Minibinder substitutions against a Citricoccus nitrophenolicus acyl-CoA thioesterase

A tryptophan near the end of the target chain marked this site on the acyl-CoA thioesterase of Citricoccus nitrophenolicus, alongside a phenylalanine-bearing strand and a helix. The binder had 91 residues. All structures and binding outcomes here were in silico predictions from a model's assessment of the interface, not measurements.

Target sequence (possibly a single domain): MSAPFEFEMDLRWSDQDAQGHVNNARIVTLAEEARIRFLAFLVSRGEDSGEGGNVVVARQEIDYHAETRYAPSITLLVSVVRIGTKSYTLRQQGIQDGRAVFTVDSIVVRTDGSGSSRALTEDERAVLEAWTLRE

Starting binder: HRRRLSDEEMRALARRAIRETAAEFGLDARGIFFNVDNLPPDPADPDAPTFRLGVYLFGANVAGLTAEEQAALEDRFVAAVARRIDARLRQ

Here is the predicted structure of the unmutated complex.
């Protein structure tokens, strides 16, 4: 169990919409960038032992807690919040002014390289459990 | 004596330590993915660690490295960051 992982991500002035807020389509892209980096990290830790790193995102749930404002960068947090038989949920959060402005929960399904779902192995589960969000 | 920090204070200290250590190593702080866990003090062992640090280097920071070279770099980087955090806790 662990605290969330974090890193900084650049925003561009052009990421703002006409109302001066980072638009919702860009927020989805920011969450995807965070997810891709975390998935690469999991592969490096053996989450993908012996079978390629194939996954699909089956569902995303997005909460917009406040308007995301332009700033030169934004802090992104990534954690595992649930582990199922064939899937797990990644939480990607954007932080501004010490609080979450958005949360994206993505259901990630393990696939076997042909596109069919498969169960997580014990080794894959152990890696995910190490990075499950501590309460 | 080491100071006891809140979880938020520990994360802030780790961010600062990572930025400073990245500069020493010639690494880009934007290519560093990390977490830090604040651990409770052990009254039976005052020298027990009070934090656990995890680091993953990516992008240009590890370009051209083998997996073994990356792991070795990560180990050296983590050790340097941990020493910096511990020194600040003891001030």
């Amino acid at each position: 169990m662990s605290a969330p992982f974090e890193f900084e991500m650049d925003l561009r002035w052009s990421d703002q919409d006409a109302q001066g807020h980072v638009n919702n389509a860009r927020i989805v892209t920011l969450a995807e960038e965070a997810r891709i980096r975390f998935l690469a990290f999991l592969v490096s830790r053996g989450e993908d032992s012996g079978e390629g790193g194939n996954v699909v995102v089956a569902r995303q749930e997005i909460d917009y807690h406040a308007e995301t404002r332009y700033a030169p960068s934004i802090t992104l947090l990534v954690s595992v919040v649930r582990i199922g038989t064939k899937s797990y949920t990644l939480r990607q959060q954007g932080i501004q002014d010490g609080r979450a402005v958005f949360t994206v929960d993505s259901i990630v399904v393990r696939t076997d390289g042909s596109g069919s779902s498969r169960a997580l192995t014990e080794d894959e589960r152990a890696v995910l459990e190490a990075w499950t969000l501590r309460e | 004596h080491r100071r006891r920090l809140s979880d938020e204070e520990m994360r802030a200290l780790a961010r600062r330590a990572i930025r400073e250590t990245a500069a020493e190593f010639g690494l880009d702080a934007r290519g560093i993915f990390f977490n830090v866990d604040n651990l409770p003090p052990d009254p039976a062992d005052p020298d027990a660690p009070t934090f656990r640090l995890g680091v993953y280097l990516f992008g240009a920071n590890v370009a051209g490295l083998t997996a073994e070279e990356q792991a070795a770099l990560e180990d050296r980087f983590v050790a340097a960051v941990a020493r910096r955090i511990d020194a600040r806790l003891r001030q």

Each candidate was compared with the parent sequence, the best design up to that point.

1. Isoleucine 32 to valine and alanine 71 to arginine came first. Ile32, on the binder's first strand, grazed target Glu6 and Phe7; Ala71, on its second helix, had no steady contact. The pair was predicted to be advantageous and became the parent sequence. Val32 grazed the same residues, while Arg71 hydrogen-bonded to the backbone of target Ser44, possibly outweighing its closeness to the like-charged Arg45. Binder Arg52 lost a hydrogen bond to the backbone of target Met1.

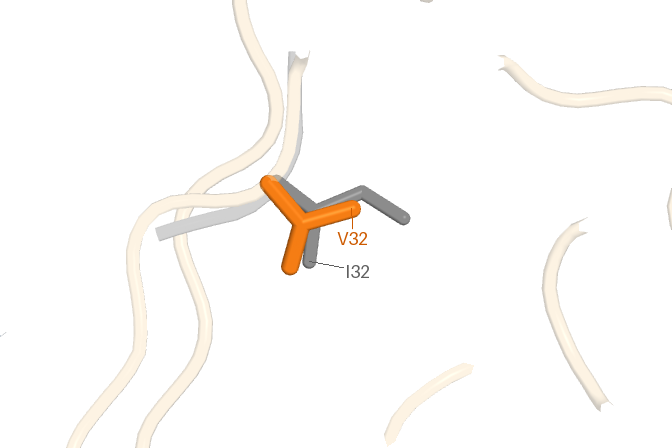
Isoleucine 32 to valine, with no target residue near enough to draw; close-ups show old side chains in gray, new ones in orange and target residues in blue. Here and below, any dashes link polar atoms that lie close in one sampled model; the discussion ignores those that don't recur across predictions.

2. Two loop positions changed, arginine 30 to histidine and phenylalanine 58 to aspartate. Arg30 had formed a salt bridge with target Asp10, and Phe58 lay against target Phe7 and Arg37. The candidate underperformed badly in silico and could not be placed reliably. A shorter, mostly neutral histidine and a charge in place of a ring could each have contributed.

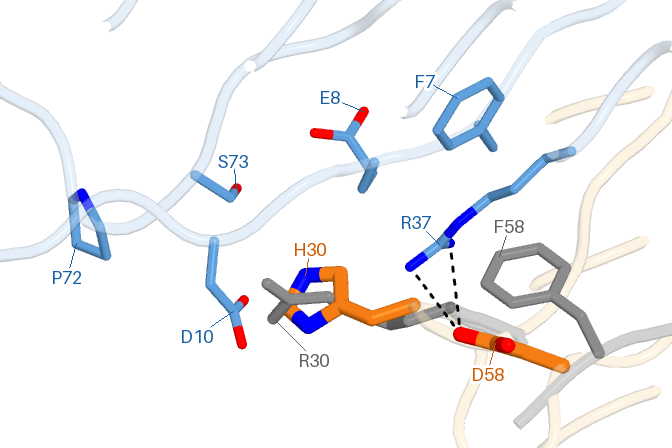
Arginine 30 to histidine and phenylalanine 58 to aspartate, with target Phe7, Asp10 and Arg37.

3. On the binder's second strand, arginine 52 to valine accompanied glycine 54 to phenylalanine. Arg52 had rested on target Trp131 and hydrogen-bonded to the Ala130 backbone; Gly54 only brushed Trp131. The substitutions were predicted to be severely damaging, and no dependable complex emerged. Valine lacked arginine's reach, and phenylalanine may have crowded the strand.

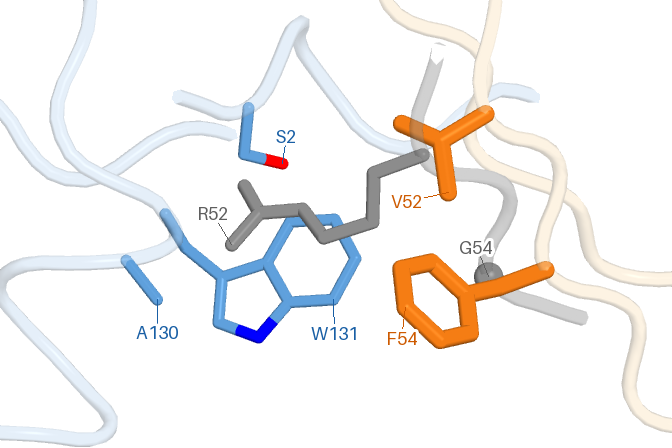
Arginine 52 to valine and glycine 54 to phenylalanine, with target Ala130 and Trp131.

4. Arginine 52 to valine was next paired with arginine 71 to tyrosine. The arginines had bonded to the target backbone at Ala130 and Ser44, respectively. This candidate greatly underperformed in silico, with its position unresolved. Two losses sharing Val52 cast suspicion on it, although it was never tested alone.

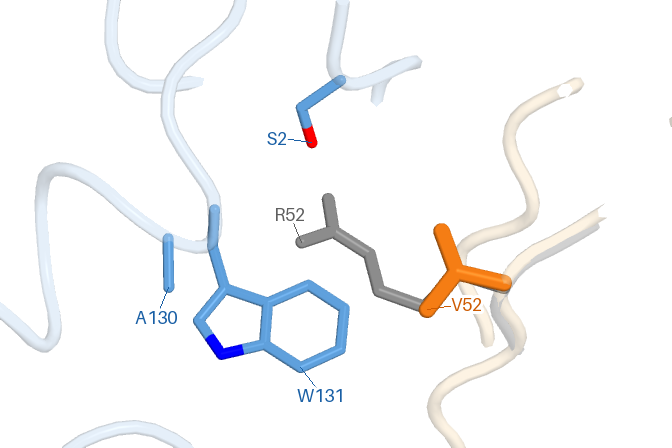
Arginine 52 to valine, overlaid on the parent's pose, with target Ala130 and Trp131.

5. Arginine 11 to lysine came with asparagine 35 to arginine. Arg11, on the binder's first helix, had a salt bridge to target Glu6; Asn35, on the first strand, touched target Phe5 and bonded to the Ala3 backbone. The predicted effect was heavily damaging, leaving no credible binding mode. Lysine kept the charge, so its different geometry, or a long cation at 35, may have been responsible.

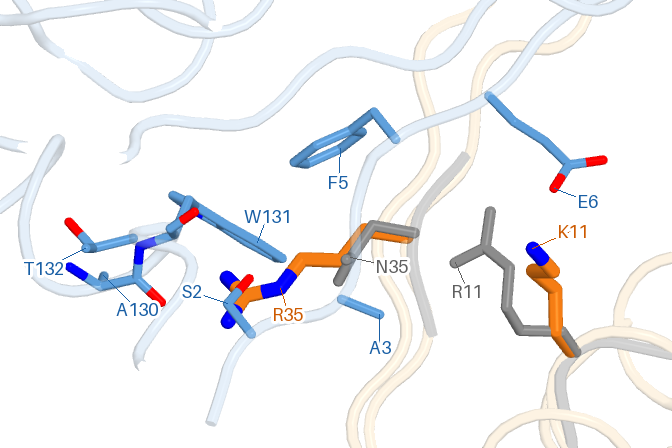
Arginine 11 to lysine and asparagine 35 to arginine, overlaid on the parent's pose, with target Ala3, Phe5 and Glu6.

6. Arginine 11 to tyrosine and leucine 53 to valine altered the partner of target Glu6 and a second-strand residue that skimmed target Trp131. In silico, the candidate underperformed by a wide margin and had no settled placement. Tyrosine could not form the salt bridge, and the smaller valine may have loosened the binder's own packing.

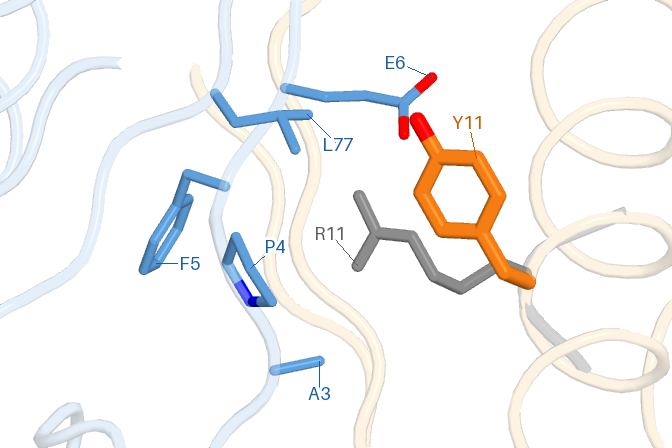
Arginine 11 to tyrosine, overlaid on the parent's pose, with target Phe5 and Glu6.

7. Asparagine 35 to threonine was combined with valine 55 to alanine. Asn35 had contacted target Ala3 and Phe5, while the backbone of Val55 hydrogen-bonded to target Arg45. The combination was predicted to be very damaging, with no trustworthy pose. Alanine could still make a backbone bond, so weaker strand preference or a poor fit for threonine seemed more plausible causes.

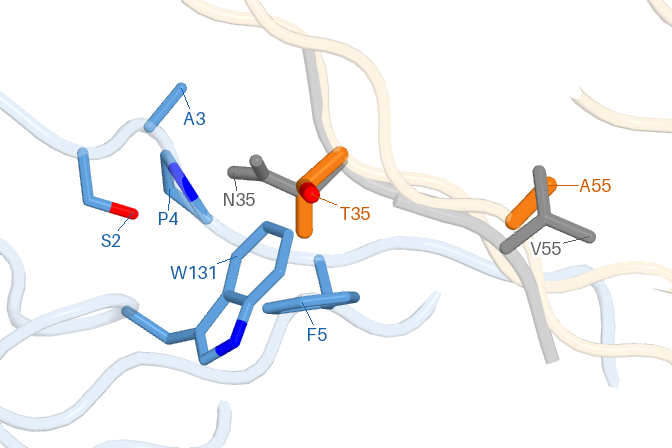
Asparagine 35 to threonine and valine 55 to alanine, overlaid on the parent's pose, with target Ala3 and Phe5.

8. Glycine 54 to threonine and tyrosine 56 to aspartate both fell on the second strand. Gly54 had sat lightly by target Trp131, and Tyr56 covered target Ala40 and Phe41. The candidate underperformed sharply in silico and could not be docked with confidence. Aspartate probably suited that nonpolar helix surface poorly, though threonine may also have interfered.

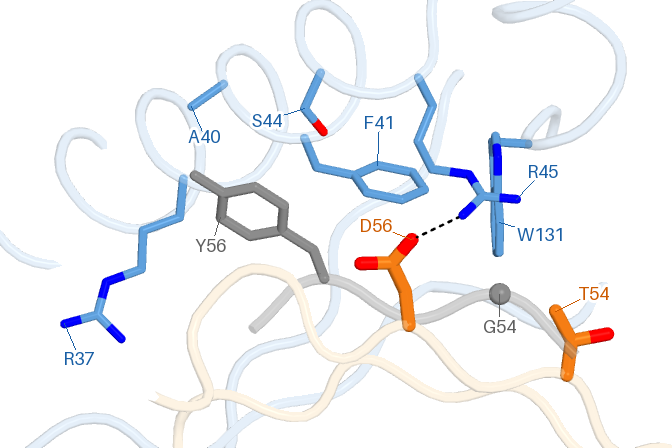
Glycine 54 to threonine and tyrosine 56 to aspartate, with target Ala40, Phe41 and Trp131.

9. Arginine 11 to valine went with valine 32 to histidine. Arg11 had paired with target Glu6, and Val32 grazed Glu6 and Phe7. The prediction was strongly damaging, and the arrangement of the chains was uncertain. Every replacement of Arg11 had fared poorly, suggesting a role for it, but each came with another substitution.

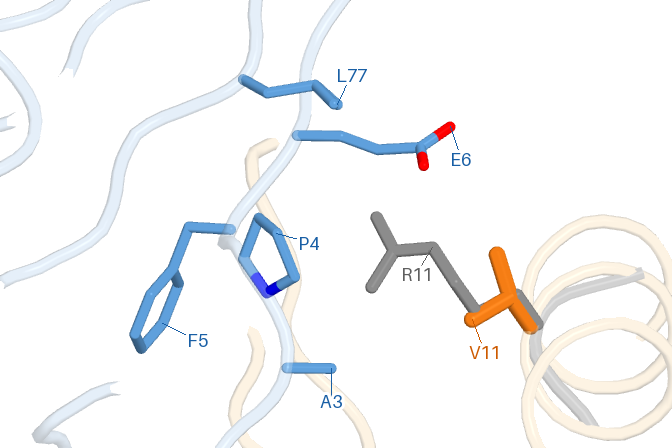
Arginine 11 to valine, overlaid on the parent's pose, with target Phe5 and Glu6.

10. Alanine 29 to tyrosine and leucine 65 to tyrosine changed two loop residues without steady target contacts. The candidate far outperformed the parent sequence in silico and replaced it. Tyr29 lay against target Glu8, as did the neighboring binder Arg30, while Tyr65 made no lasting contact. Wider coverage of the target strand was a likely reason, although an indirect effect of Tyr65 remained possible.

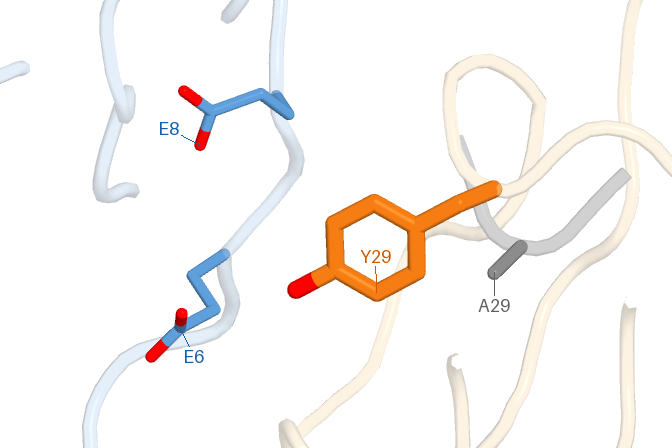
Alanine 29 to tyrosine, with target Glu6 and Glu8.

11. Valine 55 to glutamine was tried with phenylalanine 58 to tyrosine. Val55 had made the backbone bond to target Arg45, and Phe58 touched target Phe7 and Arg37. Together they were predicted to be highly damaging. Gln55 lost that bond and merely brushed target Phe41, Tyr58 kept only Arg37, and binder Arg30 stopped packing against target Glu8. The scattered losses suggested that the binder had shifted.

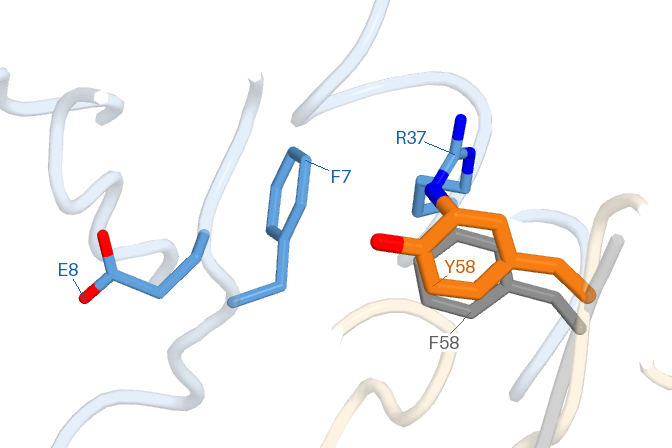
Phenylalanine 58 to tyrosine, with target Phe7 and Arg37.

12. Phenylalanine 33 to leucine and asparagine 35 to tyrosine both lay on the first strand. Phe33 had nestled among target Phe5, Phe7, Arg37, Phe38, Phe41 and Val78; Asn35 bonded to target Ser2 and touched Phe5 and Trp131. The pair was predicted to be tolerated, performing about level with the parent sequence, which was retained. Leu33 reached only Phe5 and Phe7, and Tyr35 kept Phe5 and Trp131 without the hydrogen bond. The larger ring at 35 perhaps offset the losses.

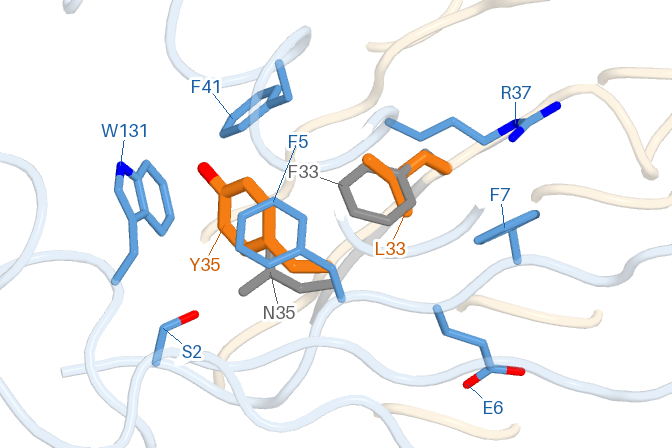
Phenylalanine 33 to leucine and asparagine 35 to tyrosine, with target Phe5, Phe7 and Trp131.

13. Arginine 15 to isoleucine joined asparagine 35 to leucine. Arg15, on the first helix, had a salt bridge to target Glu6, and Asn35 contacted target Ser2, Phe5 and Trp131. The candidate underperformed drastically in silico, without a reliable pose. Because Tyr35 had been tolerated without the Ser2 bond, the lost salt bridge or leucine's shape seemed the likelier cause.

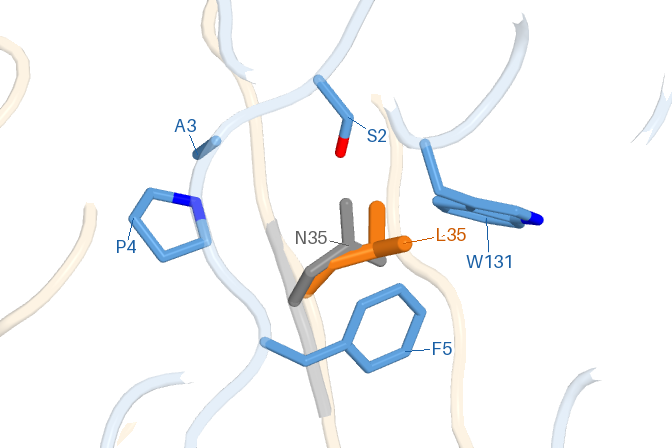
Asparagine 35 to leucine, overlaid on the parent's pose, with target Ser2, Phe5 and Trp131.

14. Phenylalanine 33 to asparagine was paired with asparagine 35 to tyrosine. Phe33 had occupied the target's phenylalanine cluster, with Asn35 beside target Ser2, Phe5 and Trp131. This was predicted to be severely damaging, and no convincing complex formed. Only position 33 differed from candidate 12, implying that the cluster accepted a nonpolar leucine but not a similarly sized amide.

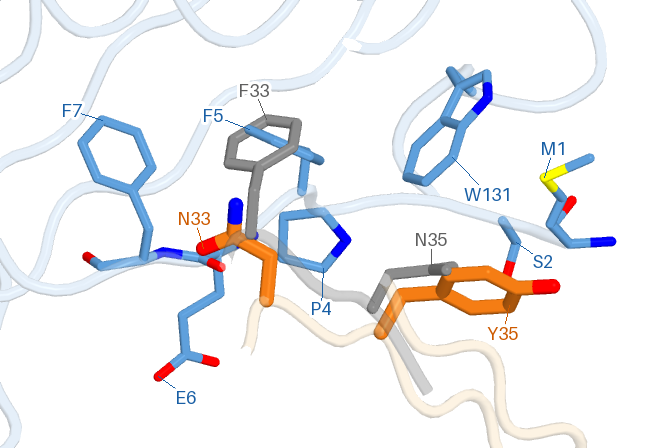
Phenylalanine 33 to asparagine and asparagine 35 to tyrosine, with target Phe5, Phe7 and Trp131.

15. Phenylalanine 33 to isoleucine and tyrosine 56 to alanine replaced the rings in the phenylalanine cluster and over target Ala40, Phe41 and Ser44. In silico, the candidate greatly underperformed. Ile33 lost target Phe38 and Val78, and Ala56 kept only Phe41. Binder Arg52 gained a hydrogen bond to target Ser2, but Arg30 no longer packed against target Glu8, nor Phe58 against Phe7. Since Leu33 had been tolerated with less contact, Ala56 was suspect, though isoleucine's branching could also have mattered.

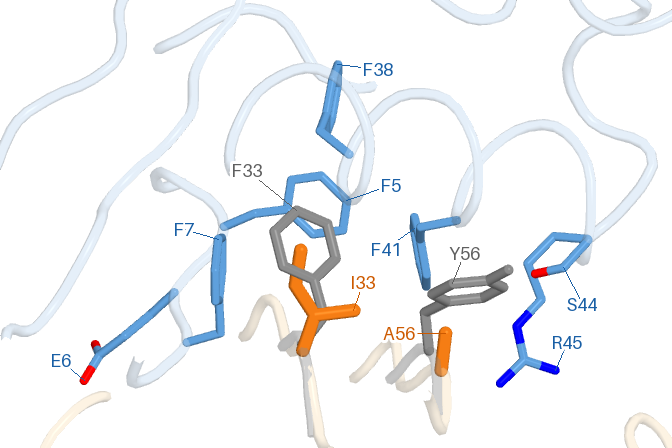
Phenylalanine 33 to isoleucine and tyrosine 56 to alanine, with target Phe38, Phe41 and Ser44.

16. Valine 32 to isoleucine, a reversion, came with aspartate 37 to asparagine on the same strand. Val32 had grazed target Glu6 and Phe7; binder Asp37 rested on target Ser2 and hydrogen-bonded to it and the Ala3 backbone. The pair was predicted to be advantageous and was carried forward. Both new residues kept their predecessors' contacts, which left the gain unexplained.

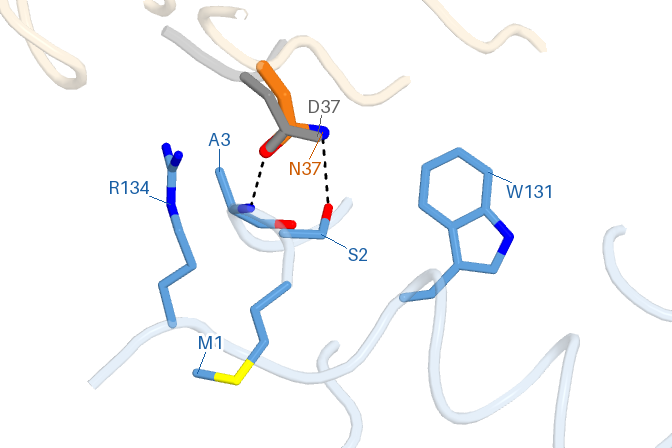
Aspartate 37 to asparagine, with target Ser2, Ala3 and Arg134.

Candidate 16 was the best overall and far outperformed the starting binder in silico, with a confidently modelled interface. It differed from the start by Tyr29, Asn37, Tyr65 and Arg71.

Final binder: HRRRLSDEEMRALARRAIRETAAEFGLDYRGIFFNVNNLPPDPADPDAPTFRLGVYLFGANVAGYTAEEQRALEDRFVAAVARRIDARLRQ

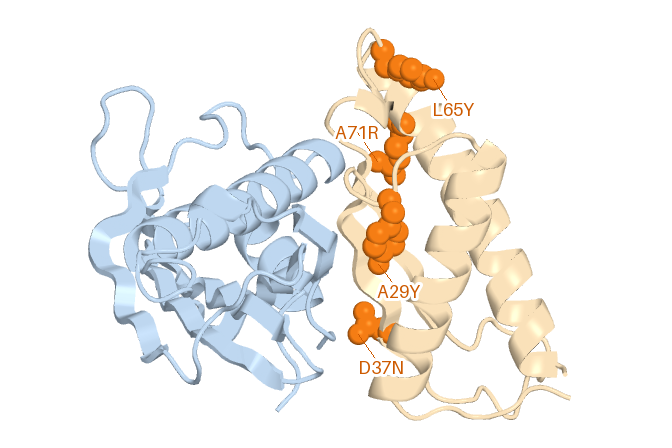
The final complex, with the target pale blue, the binder pale orange and side chains differing from the start as orange spheres.

The predictions favored a nonpolar residue at binder position 33 among the target's phenylalanines, with rings at 56 and 58 against its helix. Binder Phe34 paired backbone to backbone with target Glu6. The target's acidic Glu6, Glu8 and Asp10 were met by binder Arg15, Tyr29 and Arg30, and its Arg134 by binder Asp7. Asparagines at 35 and 37 supplied hydrogen bonds to the target's N-terminus, with tyrosine tolerated at 35 alongside Leu33. Binder Arg52 lay on target Trp131, while Val55 and Arg71 bonded at target Arg45 and Ser44.

The clearest thing to avoid was a polar residue at 33. On the weaker evidence of paired substitutions, the predictions also disfavored small or acidic replacements for the rings at 56 and 58, enlarging Gly54, replacing Val55 and giving up the binder's interface arginines.